# Minibinder variants against an Elusimicrobiota ACT domain-containing protein

The target was an ACT domain-containing protein from unclassified Elusimicrobiota, possibly a single domain of it: MATQKKECYRTSIVFSLKDKVGALLSALKSFKKYRINLTRIVSRPDINKEWEYIFFIEIEGKKDSPNVKKALSELKSNTCSIYVLGTYPLKIV

Starting minibinder: GEEDLSPEEAFDRSMRRILYYARKIREGSASPEDRRNFRQALRDFLKVRRMIREEQLRAEAQQ

Structure prediction before any mutation:
């Protein structure tokens, strides 16, 4: 079966948030809203900005799919800075 | 030197640099040097990300 369907794709995002109550929950609400699974989350303090944390996340899906686009648009409005790194196949060599 | 960073240090540094330069580019304040540094930060991150992805695939295959 020759299929190039987007079965095992992940989208990687890096973003920053201010260190305050509920910031992460508010930023990630959109993924639950649009039924997008988070497959990885890593957090680090930003050594250059004492009151900010940097997050790397991976989500299921392609960055250009309708639900992911909507979720990323809402994520962007809740972050101090953000960059969408791209969409990568998970199980394709 | 910086080329001797551990994978964790390289991961952290590349994330910080990506966000820093992406903001300057979006705001229109990025110099040519800033744009070169942004591209390097992306390359560094993708290299580490590939290593992480390959380790994840090996772990899944062993379960």
């Amino acid at each position: 079966m020759a299929t190039q369907k987007k079965e095992c794709y992940r989208t990687s995002i890096v973003f920053s948030l201010k260190d305050k109550v509920g910031a992460l929950l508010s930023a990630l609400k959109s993924f639950k809203k649009y039924r997008i699974n988070l497959t990885r989350i890593v957090s680090r303090p930003d050594i250059n900005k004492e009151w900010e944390y940097i997050f790397f996340i991976e989500i299921e899906g392609k960055k250009d799919s309708p639900n992911v686009k909507k979720a990323l648009s809402e994520l962007k409005s809740n972050t101090c800075s953000i960059y969408v790194l791209g969409t990568y196949p998970l199980k394709i060599v | 030197g910086e080329e001797d960073l551990s994978p964790e240090e390289a991961f952290d540094r590349s994330m910080r640099r990506i966000l820093y330069y992406a903001r300057k580019i979006r705001e229109g304040s990025a110099s040519p040097e800033d744009r070169r540094n942004f591209r390097q930060a992306l390359r560094d991150f993708l290299k580490v990300r590939r290593m992480i992805r390959e380790e994840q695939l090996r772990a899944e295959a062993q379960q």

All structures and binding effects here were computed, and none was measured.

## 1. M15K/F45M

M15, on the binder's first helix, packed against target V14, I54 and F56, while F45, on its second, lay against target F56 and L85. Together, the replacements were predicted to yield a far looser binder than the starting design, which remained the incumbent. No reliable pose emerged. Burying a lysine among hydrophobic strand residues was probably costly, though losing the aromatic ring may also have mattered.

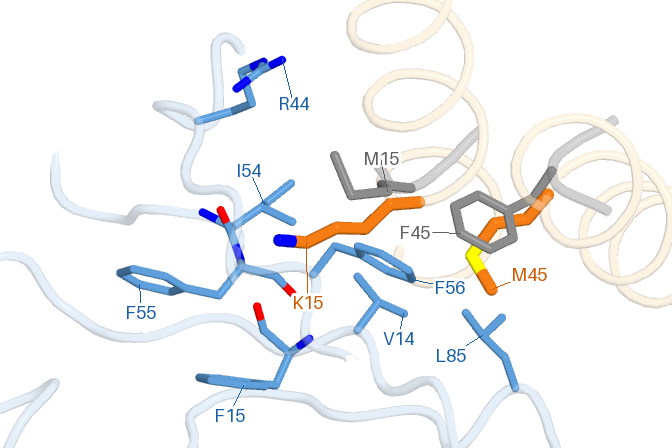
M15K/F45M laid onto the earlier pose near target V14, I54, F56 and L85, with old side chains gray, new ones orange and target residues blue. Dashes in these pictures mark polar contacts in a single prediction; the text counts only contacts that most of the models share.

## 2. L19Y/R53T

Binder L19, on the first helix, touched target V14, F15, I54, S81 and I82; R53, on the second, had no consistent partner. Predicted affinity decreased relative to the incumbent, and the variant could not be placed with confidence. Tyrosine may have been too bulky for so enclosed a site, but its effect was not separated from that of R53T.

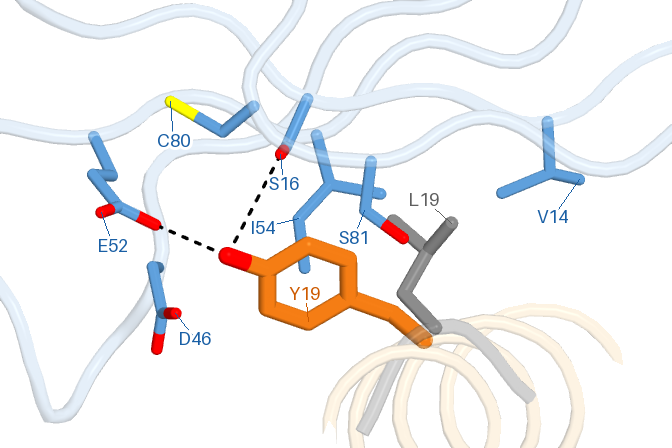
L19Y among target V14, S16, I54 and S81.

## 3. I18F

The binder's first-helix I18 rested on target Y83 and L85. With I18F, the modelled binder gripped the target far worse than the incumbent and had no dependable pose. A rigid ring probably did not fit where the smaller, branched isoleucine had met the strand.

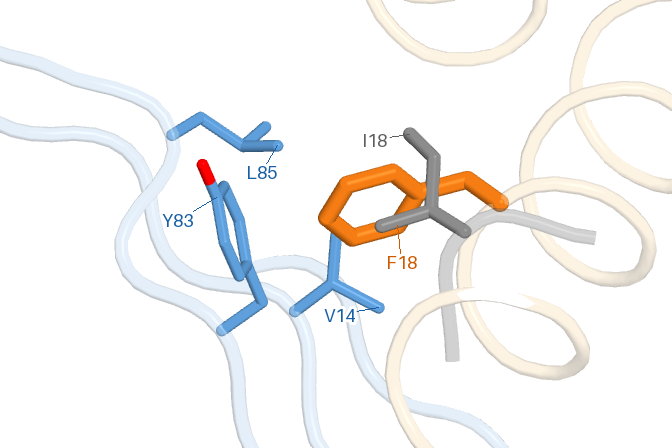
I18F beside target V14, Y83 and L85.

## 4. R49E

R49, on the binder's second helix, formed a hydrogen bond with target S12 and a salt bridge with target E58. Reversing its charge improved predicted binding, and this variant became the incumbent. E49 paired with target R40 and packed on F56, despite lying near the similarly charged E58. Trading a positive charge near R40 for a negative one apparently outweighed the lost interactions.

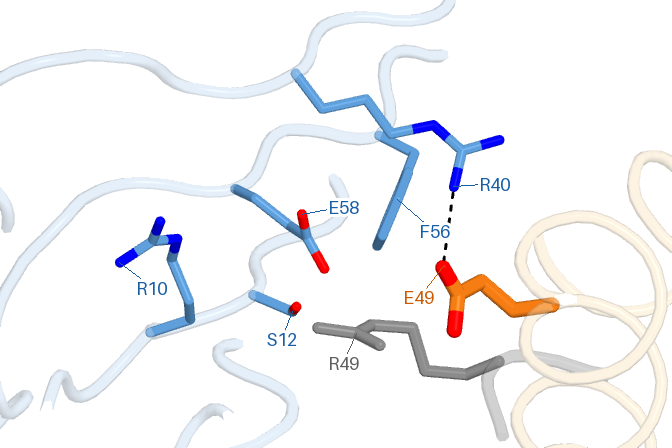
R49E with target S12, R40, F56 and E58.

## 5. F38L/L42G

Binder F38 and L42, a turn apart on the second helix, both pressed on target Y83. The two replacements were predicted to yield a tighter binder, and both were carried forward.

L38 still met Y83, while G42 only grazed Y83 and L85. Binder I18 gained contact with target V14, L19 reached target S16, and R26 hydrogen-bonded to the backbone of target K76. Binder A22 lost target Y83, and R16 lost target D46. Less bulk around Y83 may have let the first helix settle differently, but neither replacement could be credited alone.

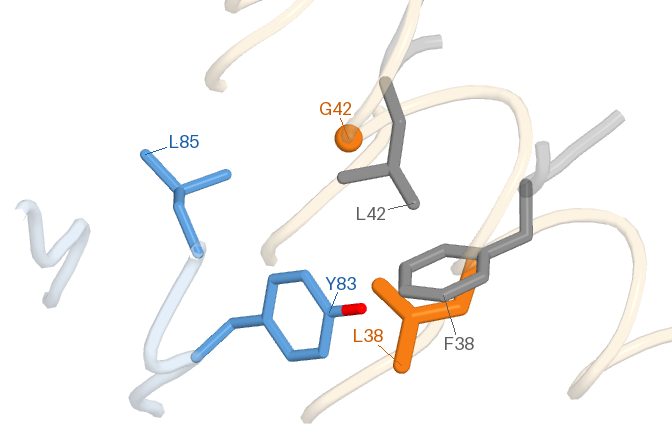
F38L/L42G facing target Y83 and L85.

## 6. R16Y

R16, on the binder's first helix, leaned on I47 in a target loop. This variant's computed affinity fell below the incumbent's. Y16 packed on target I47 and I54 and hydrogen-bonded to the backbone of P45. Binder M15 gained target F56, while L19 lost target I82. These mostly added contacts did not explain the decline.

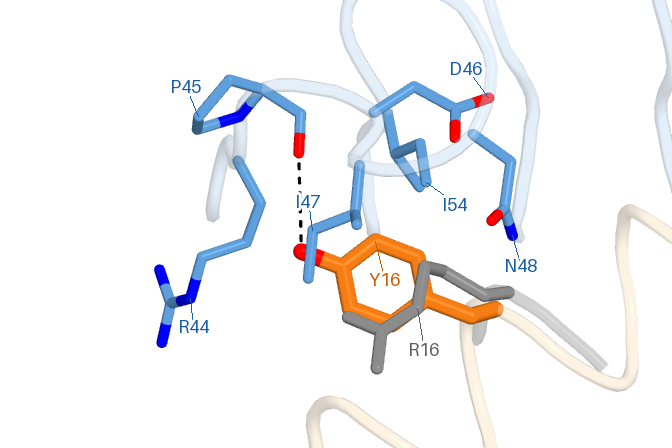
R16Y near target P45, I47 and I54.

## 7. R23V

The binder's first-helix R23 formed a salt bridge with target E52 and lay against target K49, despite their shared charge. With R23V, the predicted grip was far weaker than the incumbent's.

Valine scarcely reached target K49 and S81, and binder R26 lost its hydrogen bonds to the backbone of target K76 and T79. New packing by binder M15 and I18 did not compensate. The long, charged arginine probably helped hold this end of the helix in place.

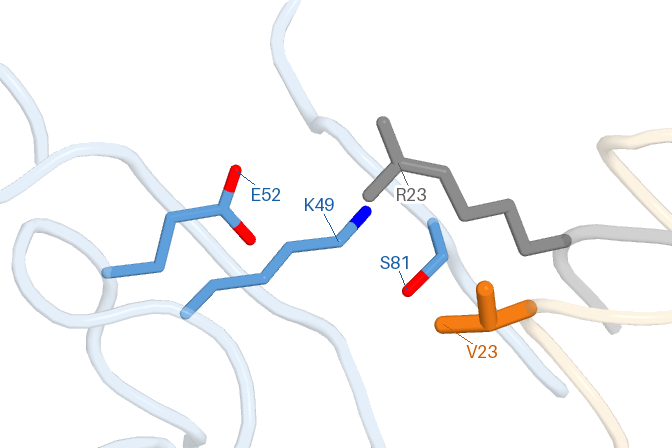
R23V with target K49, E52 and S81.

## 8. F11A/R26A

These positions lay toward opposite ends of the binder's first helix. F11 packed on target V42 and F56, while R26 hydrogen-bonded to the backbone of target K76, T79 and C80, and to the T79 side chain. The pair severely impaired modelled binding relative to the incumbent. Neither alanine kept a steady contact. A hydrophobic anchor and a polar one had disappeared together, so their separate costs remained unknown.

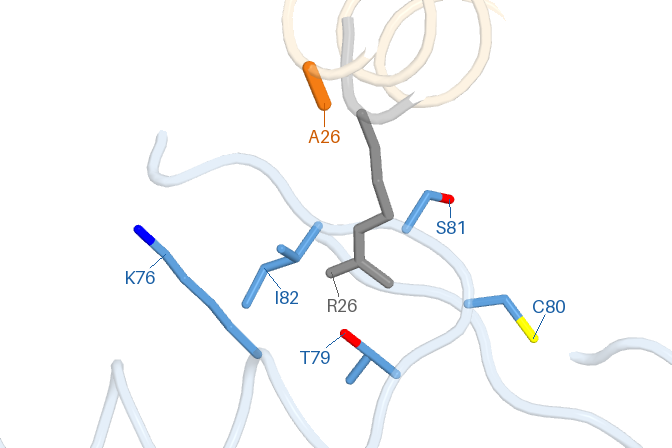
R26A opposite target K76, T79 and C80.

## 9. R13Y/M15L

On the binder's first helix, R13 had no regular partner, whereas M15 touched target V14, R44 and I54. Applied to the incumbent, these replacements yielded a much looser predicted binder.

Y13 found no partner either, and L15 kept V14 and I54 but lost R44. Binder R16 also lost target I47, and L19 lost target S16 and I82. The spread of losses suggested that the helix sat less snugly.

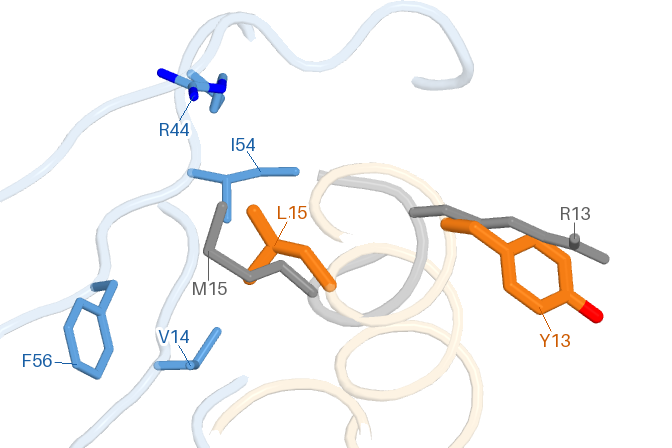
R13Y/M15L with target V14, R44, I54 and F56.

## 10. M15L

This variant replaced only binder M15, the residue against target V14, R44 and I54. Predicted affinity decreased relative to the incumbent, though less than with R13Y included.

L15 again missed R44, and binder L19 again lost target I82. Shorter, branched leucine may have fitted poorly with its neighbours as they then stood. The comparison also implied that R13Y had carried its own cost, despite making no steady target contact.

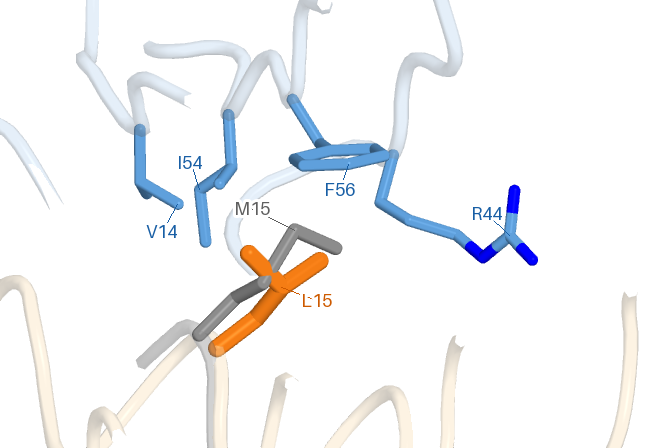
M15L among target V14, R44, I54 and F56.

## 11. L19F/R39I

Binder L19 was surrounded by target V14, F15, S16, I54, S81 and I82, while R39, on the second helix, brushed target Y83. With both replaced, the binder was expected to grip far worse than the incumbent, and no trustworthy pose was found. As with tyrosine, an aromatic ring at position 19 probably crowded the site, although R39I may have contributed.

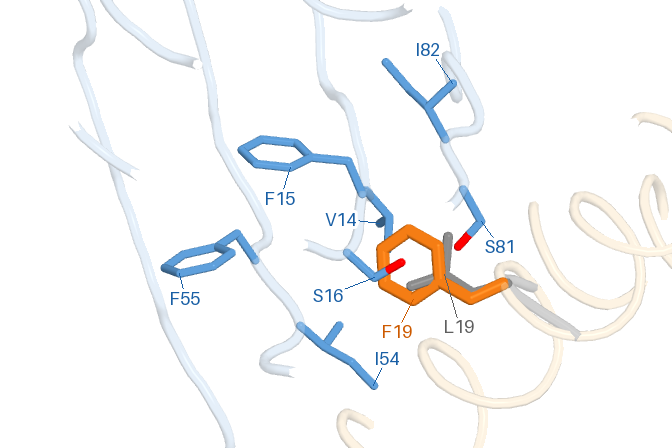
L19F laid onto the earlier pose, near target V14, F15, S16, I54, S81 and I82.

## 12. R16S/G42E

Binder R16 rested on target I47, and G42 only skimmed target Y83 and L85. The combination impaired predicted binding compared with the incumbent.

S16 of the binder hydrogen-bonded to target D46 and N48, while E42 hydrogen-bonded to target Y83 and packed on Y83 and L85. However, binder I18 lost target V14, and R26 lost its backbone bonds to target K76 and T79. Refilling position 42 may have undone the seating gained in variant 5, but R16S could equally have been responsible.

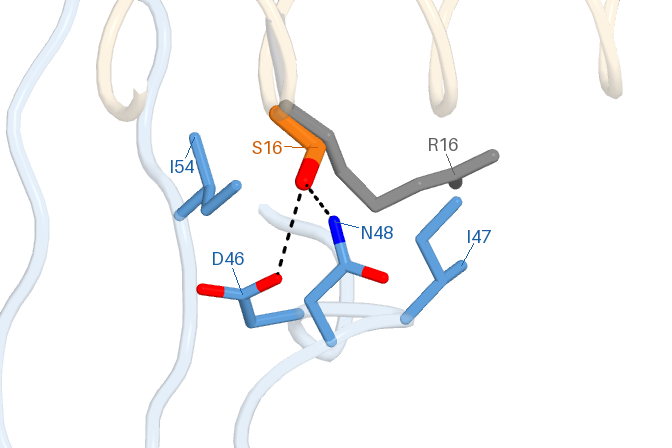
R16S beside target D46, I47 and N48.

## 13. R39L

The binder's R39 sat at the edge of the interface, in glancing contact with target Y83. R39L was computed to yield a looser binder than the incumbent. Leucine made similarly faint contact, and distant binder F11 lost target F56. The local contacts offered no clear explanation.

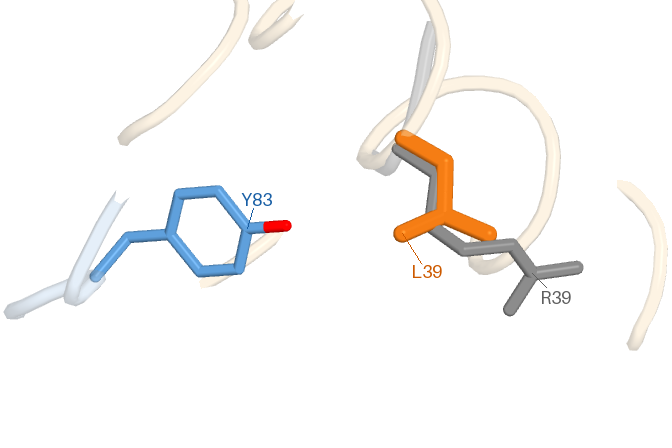
R39L next to target Y83.

## 14. R53Y/Q56F

Late in the binder's second helix, R53 formed a salt bridge with target E58 close to the positively charged R40, which binder Q56 just touched. Predicted affinity dropped far below the incumbent's, and the variant had no confident placement. Removing the salt bridge and bringing aromatic rings to a charged patch were both plausible causes.

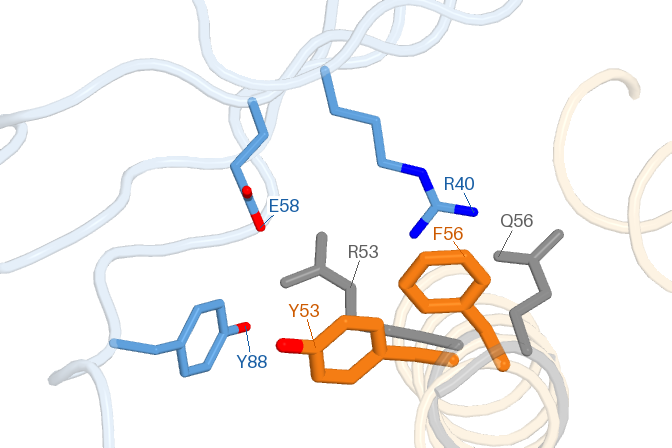
R53Y/Q56F near target R40, E58 and Y88.

## 15. M15L/L19A

Binder M15 touched target V14, R44 and I54; one turn along, L19 met target V14, F15, S16, I54, S81 and I82. With M15L/L19A, the modelled binder gripped the target better, and it became the incumbent.

A19 touched only I54, while L15 now reached R44 as well as V14 and I54. Binder F11 lost target F56, and R26 lost its bond to the backbone of target C80. Because M15L alone had been unfavorable, L19A made the difference in this background, perhaps by relieving crowding so that L15 could settle. L19A was not tried alone.

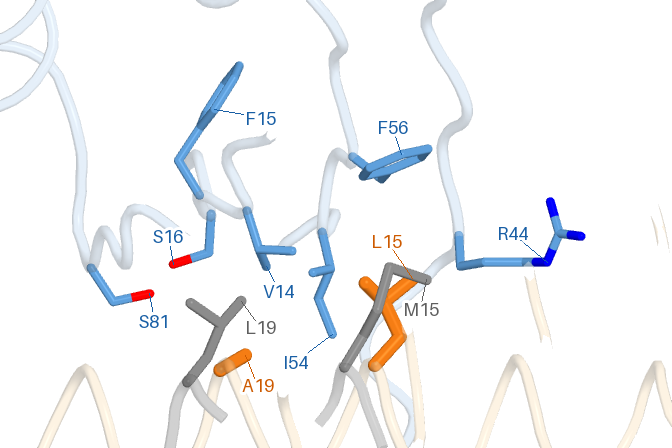
M15L/L19A with target V14, S16, R44, I54 and S81.

## 16. R16W/E49A

Binder R16 packed on target I47 and I54, while E49 paired with target R40 and touched F56. These replacements left predicted binding about the same, and the incumbent stayed.

W16 retained both packing partners and hydrogen-bonded to the backbone of target P45; A49 barely reached R40. A gain may have offset a loss, or both changes may have been nearly neutral. In the latter case, R49E would have helped mainly by removing arginine.

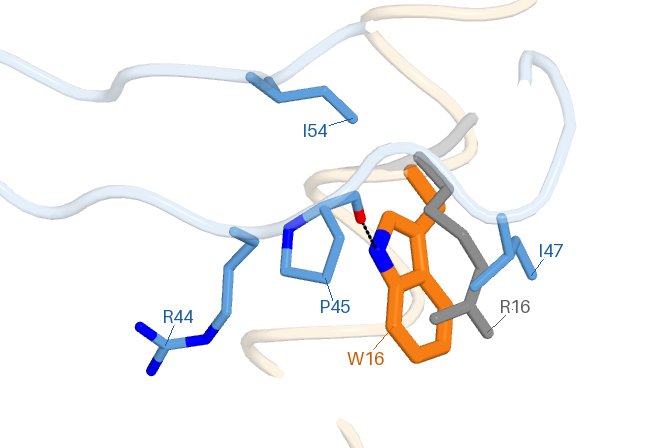
R16W near target P45, I47 and I54.

## The final design and what the predictions favored

Variant 15 was the best overall, carrying M15L/L19A/F38L/L42G/R49E. It was predicted to bind far better than the starting design, with a confidently modelled interface.

Final sequence: GEEDLSPEEAFDRSLRRIAYYARKIREGSASPEDRRNLRQAGRDFLKVERMIREEQLRAEAQQ

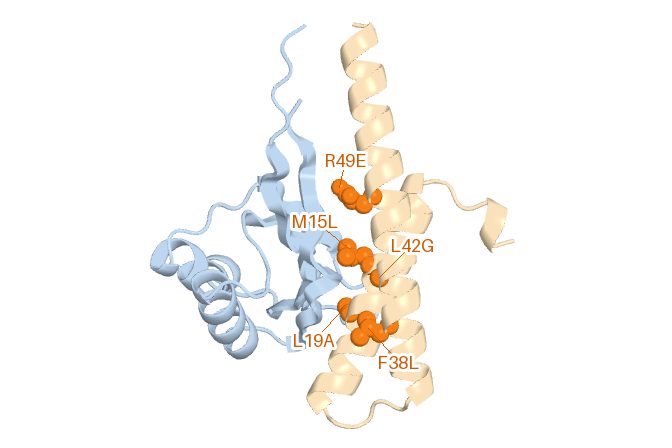
The final complex, with the target pale blue, the binder pale orange and side chains that differ from the start as orange spheres.

The predictions favored closely sized hydrophobic side chains against the target's strands. Binder F11 covered target V42 and R44, L15 met V14 and I54, and I18 met V14 and Y83. On the second helix, F45 and L46 covered target F56, L85 and Y88. Smaller residues did well in pairs: alanine at binder position 19 with L15, and glycine at 42 with L38.

Around that core, the models favored long polar side chains. Binder E8 and D12 paired with target R44, R23 with E52, E49 with R40, and R53 with E58, while R26 bonded to the backbone of target K76 and T79. Of these, R23 had the clearest individual support. Binder R16 and R39 were also better kept than replaced singly with tyrosine and leucine, respectively.

The predictions argued against phenylalanine at binder position 18, arginine at 49 and a short hydrophobic residue at 23. From combined replacements, they also cautioned against aromatics at 19, lysine at 15 and refilling position 42. Added contacts alone were a poor guide to predicted binding on this target.